User: What surface does this antibody Fv cover? Its target is a three-helix bundle dimerization domain-containing protein from an unclassified Mycobacterium.

Target: MVVGVEIRSSEWTAIKQVVDRLKESFPAIAPDTVTLTVHHNHARYDGRRIRDFVPLLVERDARNELSRLQS

Starting design: VH: EVQLVQSGAEVKKPGASVKVSCEASGYTFTESSINWVRQATGQGPEWMGWMDLFTDDTGYAQKFQGRVTLTGDTSISTAYMELSSLRSEDTAVYYCARRSYSPGGTPIYMIDLWGRGTLVTVSS VL: DIVMTQSPSILSASVGDRVTITCRASQTVGIMLAWYQQKPAEAPKLLIYKASTLQSGVPSRFSGSGSGTEFTLTISSLQPDDFGIYYCQQSFGTERNFGQGTKVEIK

Predicted starting complex, target first:
């Protein structure tokens, strides 16, 4: 058994990186609104058993939502 | 029970600093931002700044830039607002207020929870 | 800096009246506009978010409309509990500017 794997910790690190990238993409939107949008979309995947692609899916979904806030 | 509990009233002299605390309970503190809003007697609310508890980023109103510092301690779910170089014009009720997301629904993106306020009186 | 201007500053109305409060932004805020109600000695209470969405627990006599720079809050049938001061607030950019307020007085 592999010991010390913190899958949830590494996922949170990836989510922080998603936030950082989206802040760069949407500089006109308040930074804390970007963070909240990422959390909103991240919560959609709470029930997923396999989580390797969750940060990628969250980034796609949050980018789409942020684009709609700008238009 | 979802709530924000603020520290008690303060009386300060001009030139001093004040630090107001805001303890959150009943929700996930780190997935929100805490905003600080003050209101002098007979006046409208005045937004001071926000702190993003996930990223530790802050945003300040231009009027308060350089005098206000927002911090948080996620281990005790508590946000802090420190205002320095106090003047009599800083006499007001200071509110902490949450912005959060709405799981499974339309994101609110607005302040949806307020503390009861902390009166800060600046007098010589 | 986005200036939020409300009208009227004071509104006197009777129970049962339909009242409308306006909020204008000096530049577009999209739909990132909220309406708050404040009673004496209380914190503001969220009524409407994203310009037109009714917050949970708020009576359906409250409604909001508008986008961009022009917004309205409507109370379809004013009740005694509705007196107080109403504020709009924008949340589009980093700043969260409030309007100056509209005091609603019940005759």
């Amino acid at each position: 058994m592999v010991v010390g794997v913190e899958i949830r910790s590494s996922e949170w690190t990836a989510i922080k990186q998603v936030v950082d990238r989206l802040k760069e993409s949407f500089p006109a939107i308040a930074p804390d609104t970007v963070t909240l949008t990422v959390h909103h979309n991240h919560a959609r995947y709470d029930g997923r058993r396999i989580r390797d692609f969750v940060p990628l899916l969250v980034e796609r979904d949050a980018r789409n939502e942020l684009s709609r806030l700008q238009s | 029970e979802v709530q924000l509990v603020q520290s008690g009233a303060e009386v300060k002299k001009p030139g001093a600093s004040v630090k107001v605390s805001c303890e959150a309970s009943g929700y996930t503190f780190t997935e929100s931002s805490i905003n600080w809003v003050r209101q002098a007697t007979g006046q409208g609310p005045e937004w001071m700044g926000w702190m993003d508890l996930f990223t530790d980023d802050t945003g300040y109103a231009q009027k308060f830039q350089g005098r206000v510092t927002l911090t948080g301690d996620t281990s005790i779910s508590t946000a802090y607002m420190e205002l320095s170089s106090l003047r009599s014009e800083d006499t007001a009720v200071y509110y902490c207020a949450r912005r959060s997301y709405s799981p499974g629904g339309t994101p609110i993106y607005m302040i949806d929870l307020w503390g009861r306020g902390t009166l800060v009186t600046v007098s010589s | 800096d986005i200036v939020m201007t409300q009208s009227p500053s004071i509104l006197s109305a009777s129970v049962g009246d339909r009242v409308t409060i306006t909020c204008r932004a000096s530049q577009t805020v999209g739909i990132m506009l909220a309406w708050y109600q404040q009673k004496p000695a209380e914190a503001p209470k969220l009524l409407i978010y994203k310009a037109s969405t009714l917050q949970s627990g708020v009576p359906s006599r409250f409604s909001g409309s508008g986008s961009g720079t022009e917004f309205t809050l409507t109370i379809s049938s004013l009740q005694p509990d509705d007196f107080g001061i109403y504020y709009c607030q924008q949340s589009f950019g980093t700043e969260r500017n409030f309007g100056q307020g509209t005091k609603v007085e019940i005759k």

Expert: It covers a mostly helical surface and a short connecting loop, where hydrophobic side chains lie among polar and charged ones. All structures and outcomes here are computed rather than measured, so they may be mistaken. Numbering runs sequentially along each chain, without an antibody scheme.

User: What happens with heavy-chain p.Thr30Leu and light-chain p.Phe92Tyr/p.Gly93Ser?

Expert: The variant ranks lower than the start, which remains the current lead. In CDR-L3, Phe92 only grazes the target, whereas Tyr92 rests against target Ala28 and Gln70 and forms a backbone hydrogen bond with Ala30. Light-chain position 93 and CDR-H1 position 30 stay marginal. These contacts do not explain the decline.

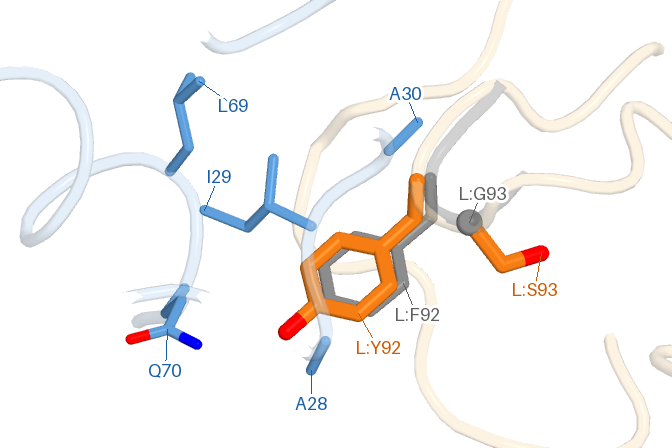
Light-chain p.Phe92Tyr/p.Gly93Ser near target Ala28, Ala30 and Gln70, with old side chains gray, new ones orange and target residues blue. Only one of the repeated predictions is pictured each time, with dashes for its possible hydrogen bonds; the discussion ignores those that don't recur across predictions.

User: And heavy-chain p.Glu31Phe/p.Thr55Gln with light-chain p.Phe92Val?

Expert: It ranks about level, so the current lead stays. In CDR-H1, Phe31 adds target Trp12 to the existing His39 contact. In CDR-H2, Gln55 reaches further than threonine, hydrogen bonding to target Asp20 and the Lys16 backbone. Light-chain Val92 remains peripheral. The extra contacts bring no net predicted gain.

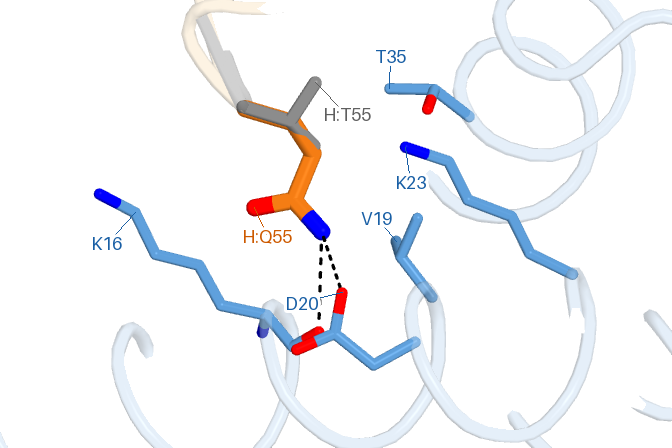
Heavy-chain p.Thr55Gln beside target Lys16, Val19 and Asp20.

User: How about heavy-chain p.Tyr101Arg/p.Gly105Glu with light-chain p.Gly93Glu?

Expert: The modelled interaction gets much weaker, and the pose changes. In CDR-H3, Tyr101 lies against target His39 and His40, but Arg101 meets Val2 and Gly47 instead. Heavy-chain Glu105 loses glycine's backbone bond to target His40, and light-chain Glu93 merely brushes target Trp12. The new charges may suit the original site poorly.

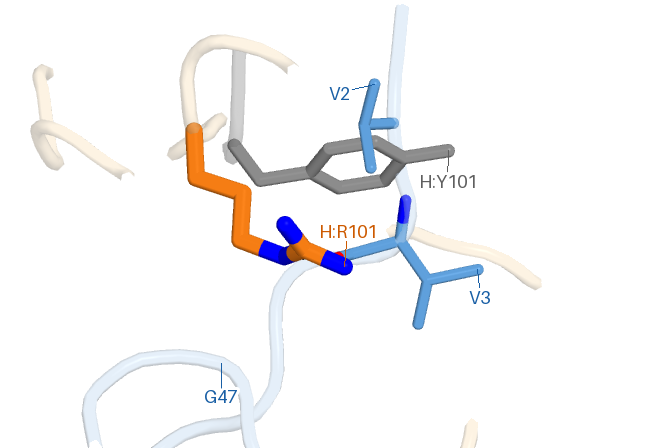
Heavy-chain p.Tyr101Arg near target Val2 and Gly47, with the old binder laid onto the new pose.

User: What about heavy-chain p.Ser33Ile/p.Asp57Arg with light-chain p.Arg96Thr?

Expert: This ranks far lower, with no reliable placement on the target. In the current lead, CDR-H1 Ser33 hydrogen bonds to target Asp32, CDR-L3 Arg96 forms a salt bridge with it, and CDR-H2 Asp57 pairs with target Lys23. Removing polar partners while putting arginine near lysine plausibly disrupts that arrangement.

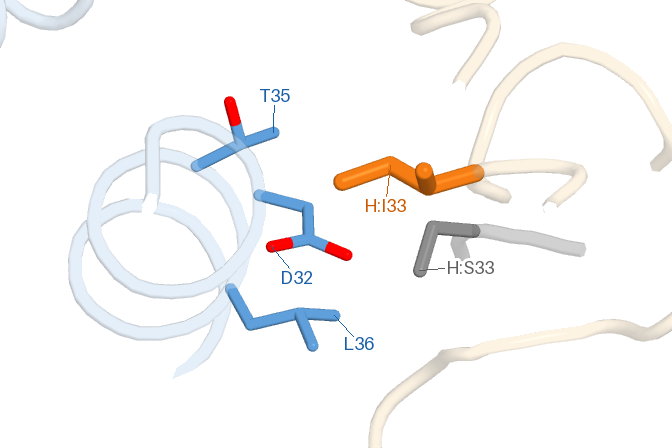
Heavy-chain p.Ser33Ile with target Asp32, Thr35 and Leu36.

User: How does heavy-chain p.Ser33Arg/p.Asp57Gly/p.Ser100Phe fare?

Expert: It also ranks far lower, and its pose is too uncertain to assign contacts. Heavy-chain Gly57 cannot form the salt bridge to target Lys23, and arginine may be too long for serine's place beside target Asp32, despite its complementary charge. CDR-H3 Phe100 adds bulk where serine skims target Leu36.

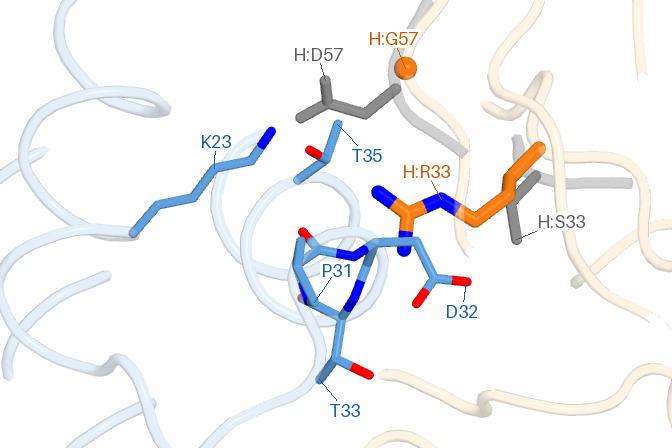
Heavy-chain p.Ser33Arg/p.Asp57Gly laid onto the earlier pose, near target Lys23 and Asp32.

User: And heavy-chain p.Phe54Leu/p.Tyr101Glu with light-chain p.Phe92His?

Expert: The modelled interaction is much weaker, and no dependable pose emerges. CDR-H2 Phe54 originally covers a patch including target Trp12, Ile15 and Val19, while heavy-chain Tyr101 meets target His39 and His40. Losing both rings probably costs surface fit, although the peripheral light-chain replacement may contribute.

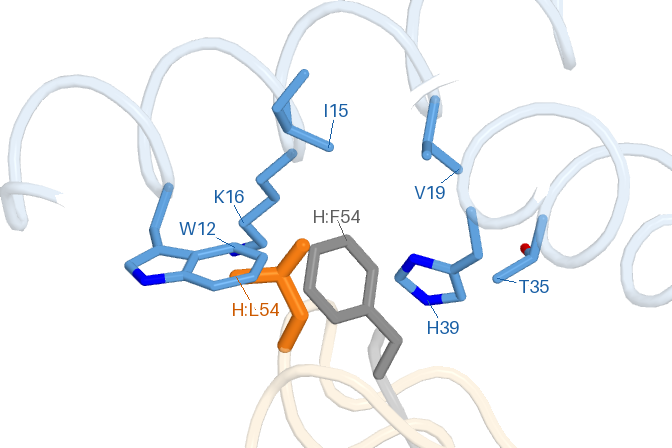
Heavy-chain p.Phe54Leu among target Trp12, Ile15, Val19 and His39.

User: What does heavy-chain p.Thr55Phe with light-chain p.Phe92Tyr/p.Gly93Ser do?

Expert: It ranks higher and becomes the current lead, carrying all three replacements forward. Where threonine hardly reaches the target, heavy-chain Phe55 settles against target Trp12, Lys16, Val19 and Thr35, whose nonpolar portions suit a ring. Light-chain Tyr92 lies along target Ala28 and Ile29 and hydrogen bonds to Ala30 and Gln70, while its neighbor Ser93 stays marginal. Light-chain Ile31 gains a backbone bond to target Leu69, and heavy-chain Ser33 lets go of target Asp32.

The same light-chain pair ranks lower alongside heavy-chain p.Thr30Leu, suggesting that Phe55 helps, Leu30 hurts, or both.

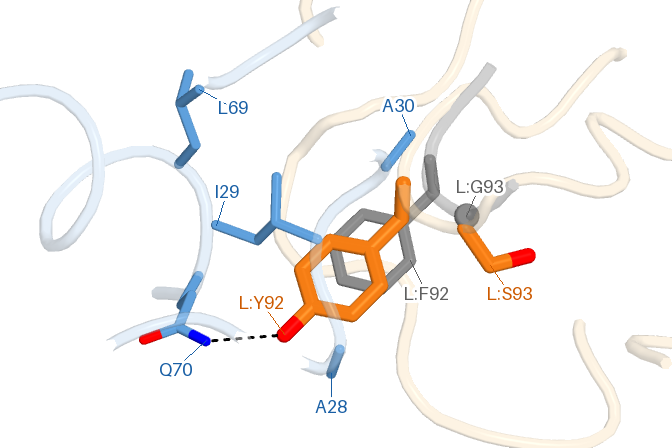
Light-chain p.Phe92Tyr/p.Gly93Ser beside target Ala28, Ile29, Ala30 and Gln70.

User: What about heavy-chain p.Thr30Leu/p.Thr106Gly with light-chain p.Ile31Leu?

Expert: That ranks far below the current lead. In CDR-L1, Leu31 loses isoleucine's packing and backbone bond with target Leu69. Heavy-chain Leu30 gains a backbone bond to target His39, but CDR-H3 Gly106 loses a faint contact with target His40, and the adjacent Pro107 stops packing there. Glycine may loosen that loop, though its effect is not isolated.

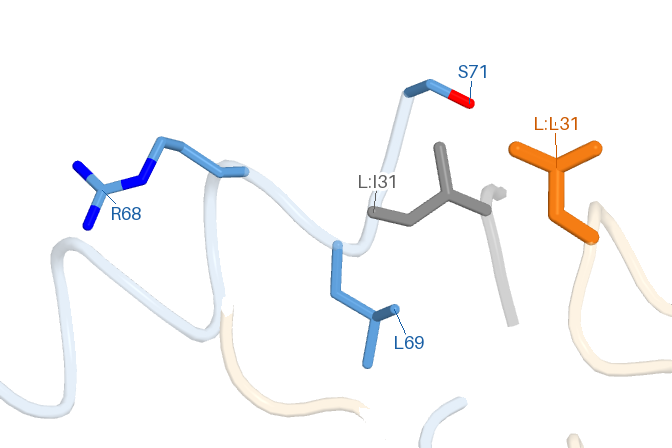
Light-chain p.Ile31Leu near target Arg68, Leu69 and Ser71.

User: And heavy-chain p.Phe55Val/p.Tyr109Arg with light-chain p.Ser93Met?

Expert: The modelled interaction gets far weaker. CDR-H3 Tyr109 sits against target Thr33, Leu36 and Leu69 and hydrogen bonds to Thr37 and Glu65, whereas arginine finds no lasting contact. Heavy-chain Val55 keeps target Lys16 and Val19 but loses Trp12 and Thr35. Light-chain Met93 remains marginal, so the lost rings are the likelier cause.

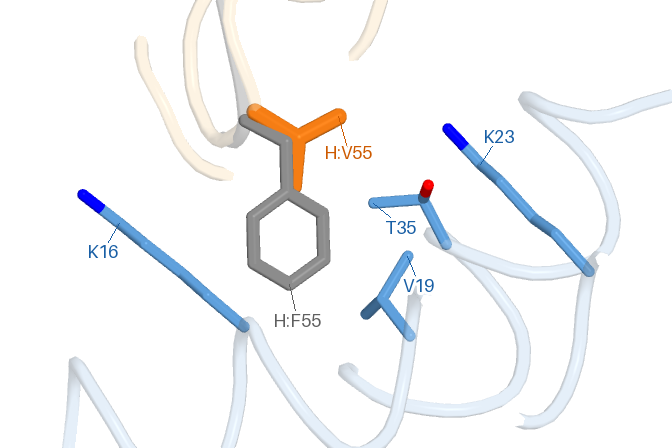
Heavy-chain p.Phe55Val near target Lys16 and Val19, with the old binder laid onto the new pose.

User: How does heavy-chain p.Phe54His/p.Pro103His with light-chain p.Tyr92Gln compare?

Expert: It ranks lower. Light-chain Gln92 keeps the backbone bond to target Ala30 but loses tyrosine's packing and its bond to target Gln70, a plausible cost. Heavy-chain His54 retains target His39 and adds Trp12, while CDR-H3 His103 loses proline's glancing contact with target His40.

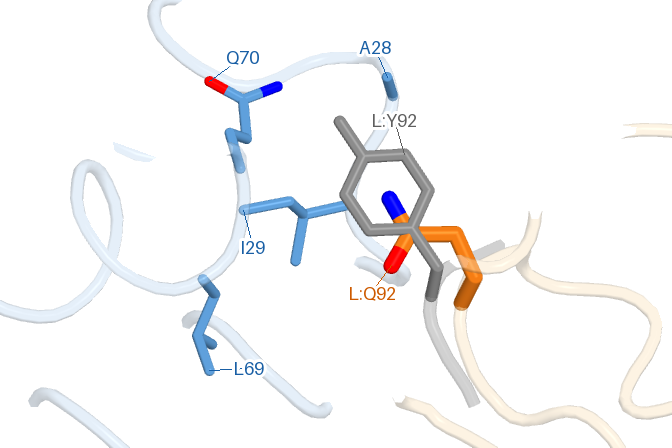
Light-chain p.Tyr92Gln with target Ala28, Ile29 and Gln70.

User: What happens with heavy-chain p.Thr106Ile/p.Tyr109Trp and light-chain p.Ile31Phe?

Expert: The result is a much weaker modelled interaction. Heavy-chain Trp109 contacts target Leu36 and His40 but lacks tyrosine's bonds to Thr37 and Glu65, suggesting that an aromatic ring alone is insufficient. Heavy-chain Ile106 picks up target Leu69 as light-chain Phe31 loses it.

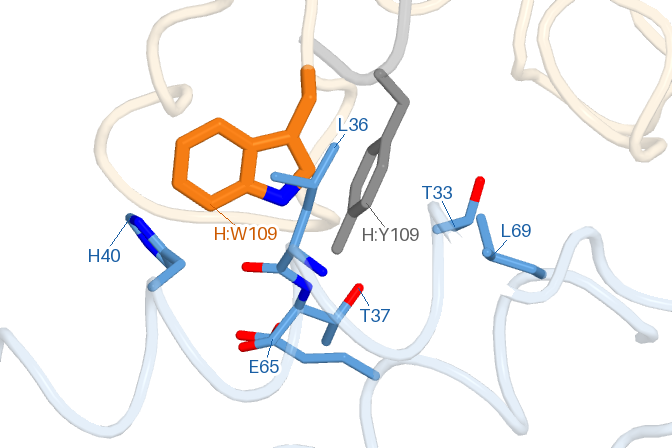
Heavy-chain p.Tyr109Trp among target Leu36, Thr37, His40 and Glu65.

User: And heavy-chain p.Asp52Gly with light-chain p.Gly30Val/p.Arg96Leu?

Expert: The modelled interaction gets stronger, and all three replacements join the current lead. CDR-L1 Val30 supplies a side chain to rest against target Gln70, which glycine only skims. Light-chain Leu96 gives up the salt bridge to target Asp32, but heavy-chain Ser33 and Asn35 now hydrogen bond to that residue. CDR-H2 Gly52 loses only a faint contact with target Thr35, which heavy-chain Trp50 now covers.

Removing an acid near target Asp32 may ease repulsion and make the arginine dispensable, but no replacement earns credit alone. Light-chain Ile31 also releases target Leu69, so that contact appears optional.

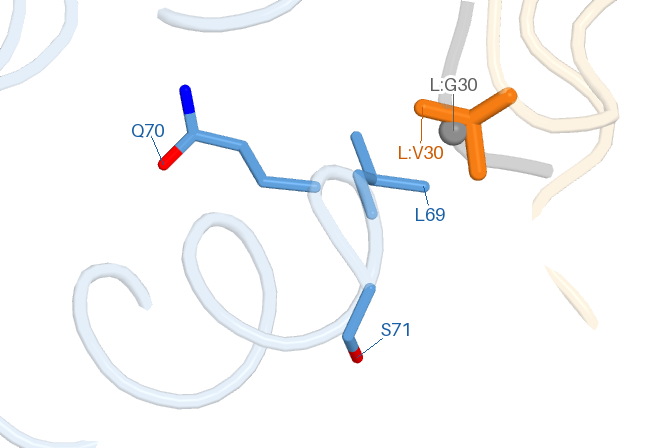
Light-chain p.Gly30Val beside target Leu69, Gln70 and Ser71.

User: What about heavy-chain p.Asp57Gln/p.Tyr101Asn with light-chain p.Thr94Ile?

Expert: This variant ranks far lower. Heavy-chain Tyr101 hydrogen bonds to target His40 and Glu65 in the current lead, and the shorter asparagine makes neither bond. Heavy-chain Gln57 turns the salt bridge with target Lys23 into a hydrogen bond. CDR-L3 position 94 meets target Pro31 either way, so the heavy-chain losses probably matter more.

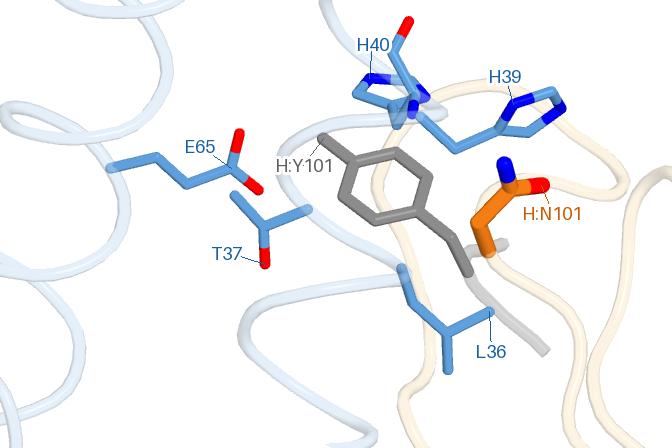
Heavy-chain p.Tyr101Asn with target Leu36, Thr37, His40 and Glu65.

User: How about heavy-chain p.Ser33Thr/p.Tyr109Met with light-chain p.Val30Gly?

Expert: It falls far lower in the ranking. Heavy-chain Met109 keeps target Thr33 and Leu36 but has no hydroxyl for Thr37 and Glu65. Light-chain Gly30 gives up target Gln70. The new heavy-chain threonine preserves serine's bond to target Asp32, though heavy-chain Asn35 loses its own. Any of these losses could contribute.

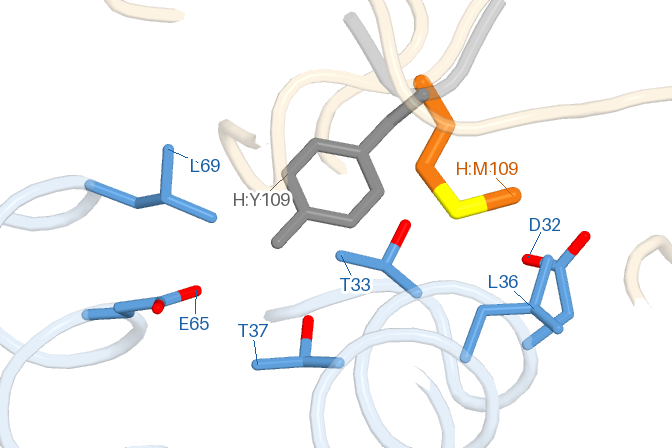
Heavy-chain p.Tyr109Met among target Thr33, Leu36, Thr37 and Glu65.

User: And heavy-chain p.Tyr101Lys with light-chain p.Val30Leu/p.Tyr92Val?

Expert: The modelled interaction becomes much weaker. Heavy-chain Lys101 retains only packing against target His40, forming no salt bridge with Glu65. Light-chain Val92 keeps just the backbone bond to target Ala30, and light-chain Leu30 loses valine's contact with target Gln70. Neither a complementary charge nor aliphatic bulk seems to substitute for the tyrosines.

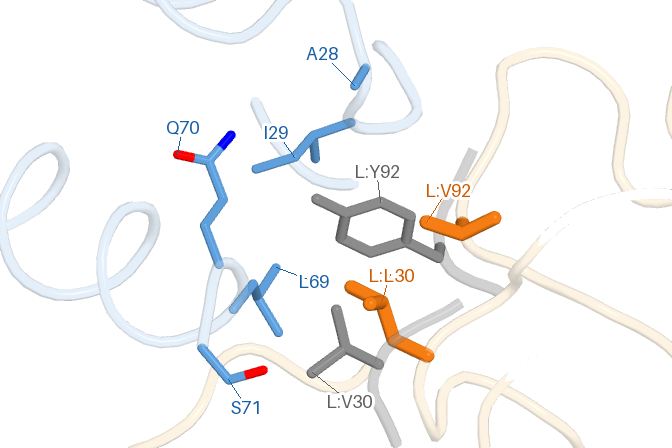
Light-chain p.Val30Leu/p.Tyr92Val near target Ala28, Ile29, Leu69 and Gln70.

User: What does heavy-chain p.Gly52Ser/p.Gly104Glu with light-chain p.Thr53Ser do?

Expert: The ranking is essentially unchanged, and the current lead stays. Heavy-chain Ser52 just reaches target Thr35, while heavy-chain Asp57 loses its contacts there. CDR-H3 position 104 and CDR-L2 position 53 have no persistent target contact before or after, which probably explains their tolerance.

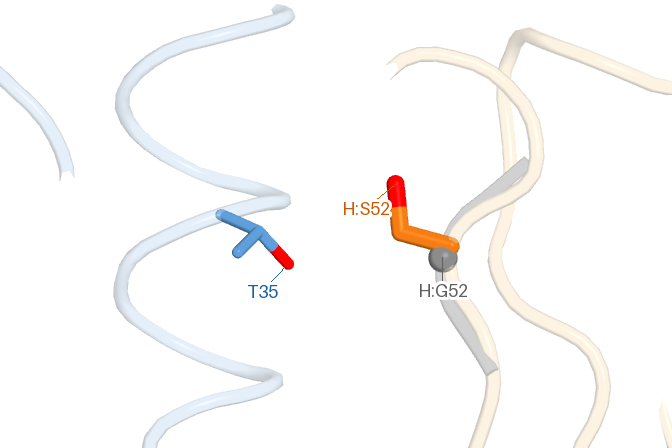
Heavy-chain p.Gly52Ser beside target Thr35.

User: How does heavy-chain p.Glu31Asp/p.Ser100Tyr with light-chain p.Met32Gln fare?

Expert: It ranks about the same and is not carried forward. Heavy-chain Asp31 turns a slight contact with target His39 into a hydrogen bond, while CDR-L1 Gln32 loses most of methionine's contact with target Leu69. Heavy-chain Tyr100 finds no stable partner, and its neighbor Tyr101 sheds some packing. Gains and losses may cancel.

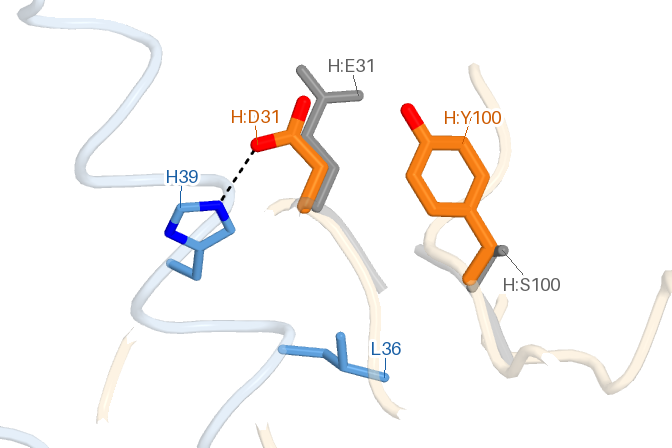
Heavy-chain p.Glu31Asp/p.Ser100Tyr near target Leu36 and His39.

User: And heavy-chain p.Phe54Met with light-chain p.Tyr92Ala/p.Thr94Tyr?

Expert: It ranks much lower. Heavy-chain Met54 keeps target Trp12 but loses His39. Light-chain Ala92 retains only the backbone bond to target Ala30, and light-chain Tyr94 meets target Pro31 as threonine does. Lost ring contacts at binder positions 54 and 92 are a likely explanation.

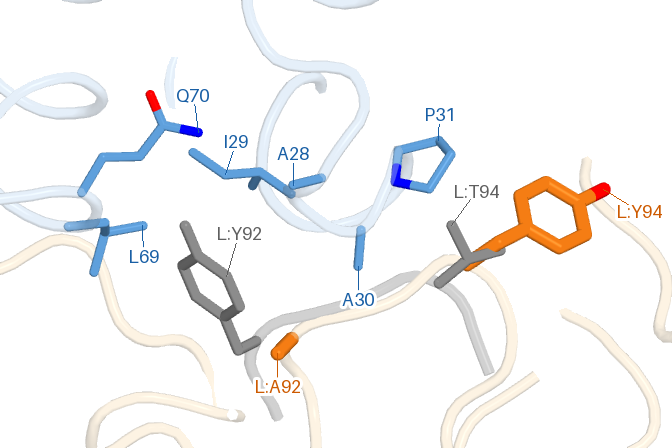
Light-chain p.Tyr92Ala/p.Thr94Tyr with target Ala28, Ala30, Pro31 and Gln70.

User: Which design is best overall, and what does this target want?

Expert: The best carries heavy-chain p.Asp52Gly/p.Thr55Phe and light-chain p.Gly30Val/p.Phe92Tyr/p.Gly93Ser/p.Arg96Leu. It ranks higher than the start, with a confidently predicted interface.

Final design: VH: EVQLVQSGAEVKKPGASVKVSCEASGYTFTESSINWVRQATGQGPEWMGWMGLFFDDTGYAQKFQGRVTLTGDTSISTAYMELSSLRSEDTAVYYCARRSYSPGGTPIYMIDLWGRGTLVTVSS VL: DIVMTQSPSILSASVGDRVTITCRASQTVVIMLAWYQQKPAEAPKLLIYKASTLQSGVPSRFSGSGSGTEFTLTISSLQPDDFGIYYCQQSYSTELNFGQGTKVEIK

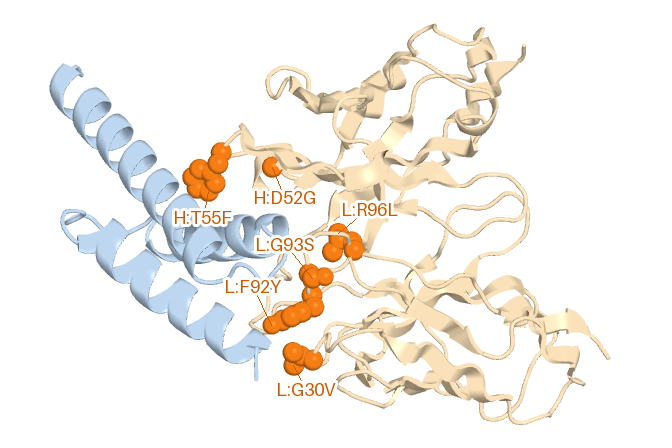
The final complex, with the target pale blue, the binder pale orange and side chains that differ from the start as orange spheres.

The predictions favor phenylalanines at heavy-chain 54 and 55, covering the patch around target Trp12, Val19 and His39. They favor tyrosines where packing and hydrogen bonding combine: heavy-chain 101 and 109 around target Leu36, Thr37, His40 and Glu65, and light-chain 92 between the target loop and Gln70, which light-chain Val30 also contacts.

Target charges have matching partners in the favored design. Heavy-chain Asp57 pairs with target Lys23, while heavy-chain Ser33, Asn35 and Arg99 surround target Asp32, with heavy-chain Trp50 alongside and a small residue at 52.

The predictions disfavor replacing those tyrosines, putting a bulky residue at heavy-chain 33 or removing the acid at 57. Because the replacements come in groups, each of these preferences remains an inference.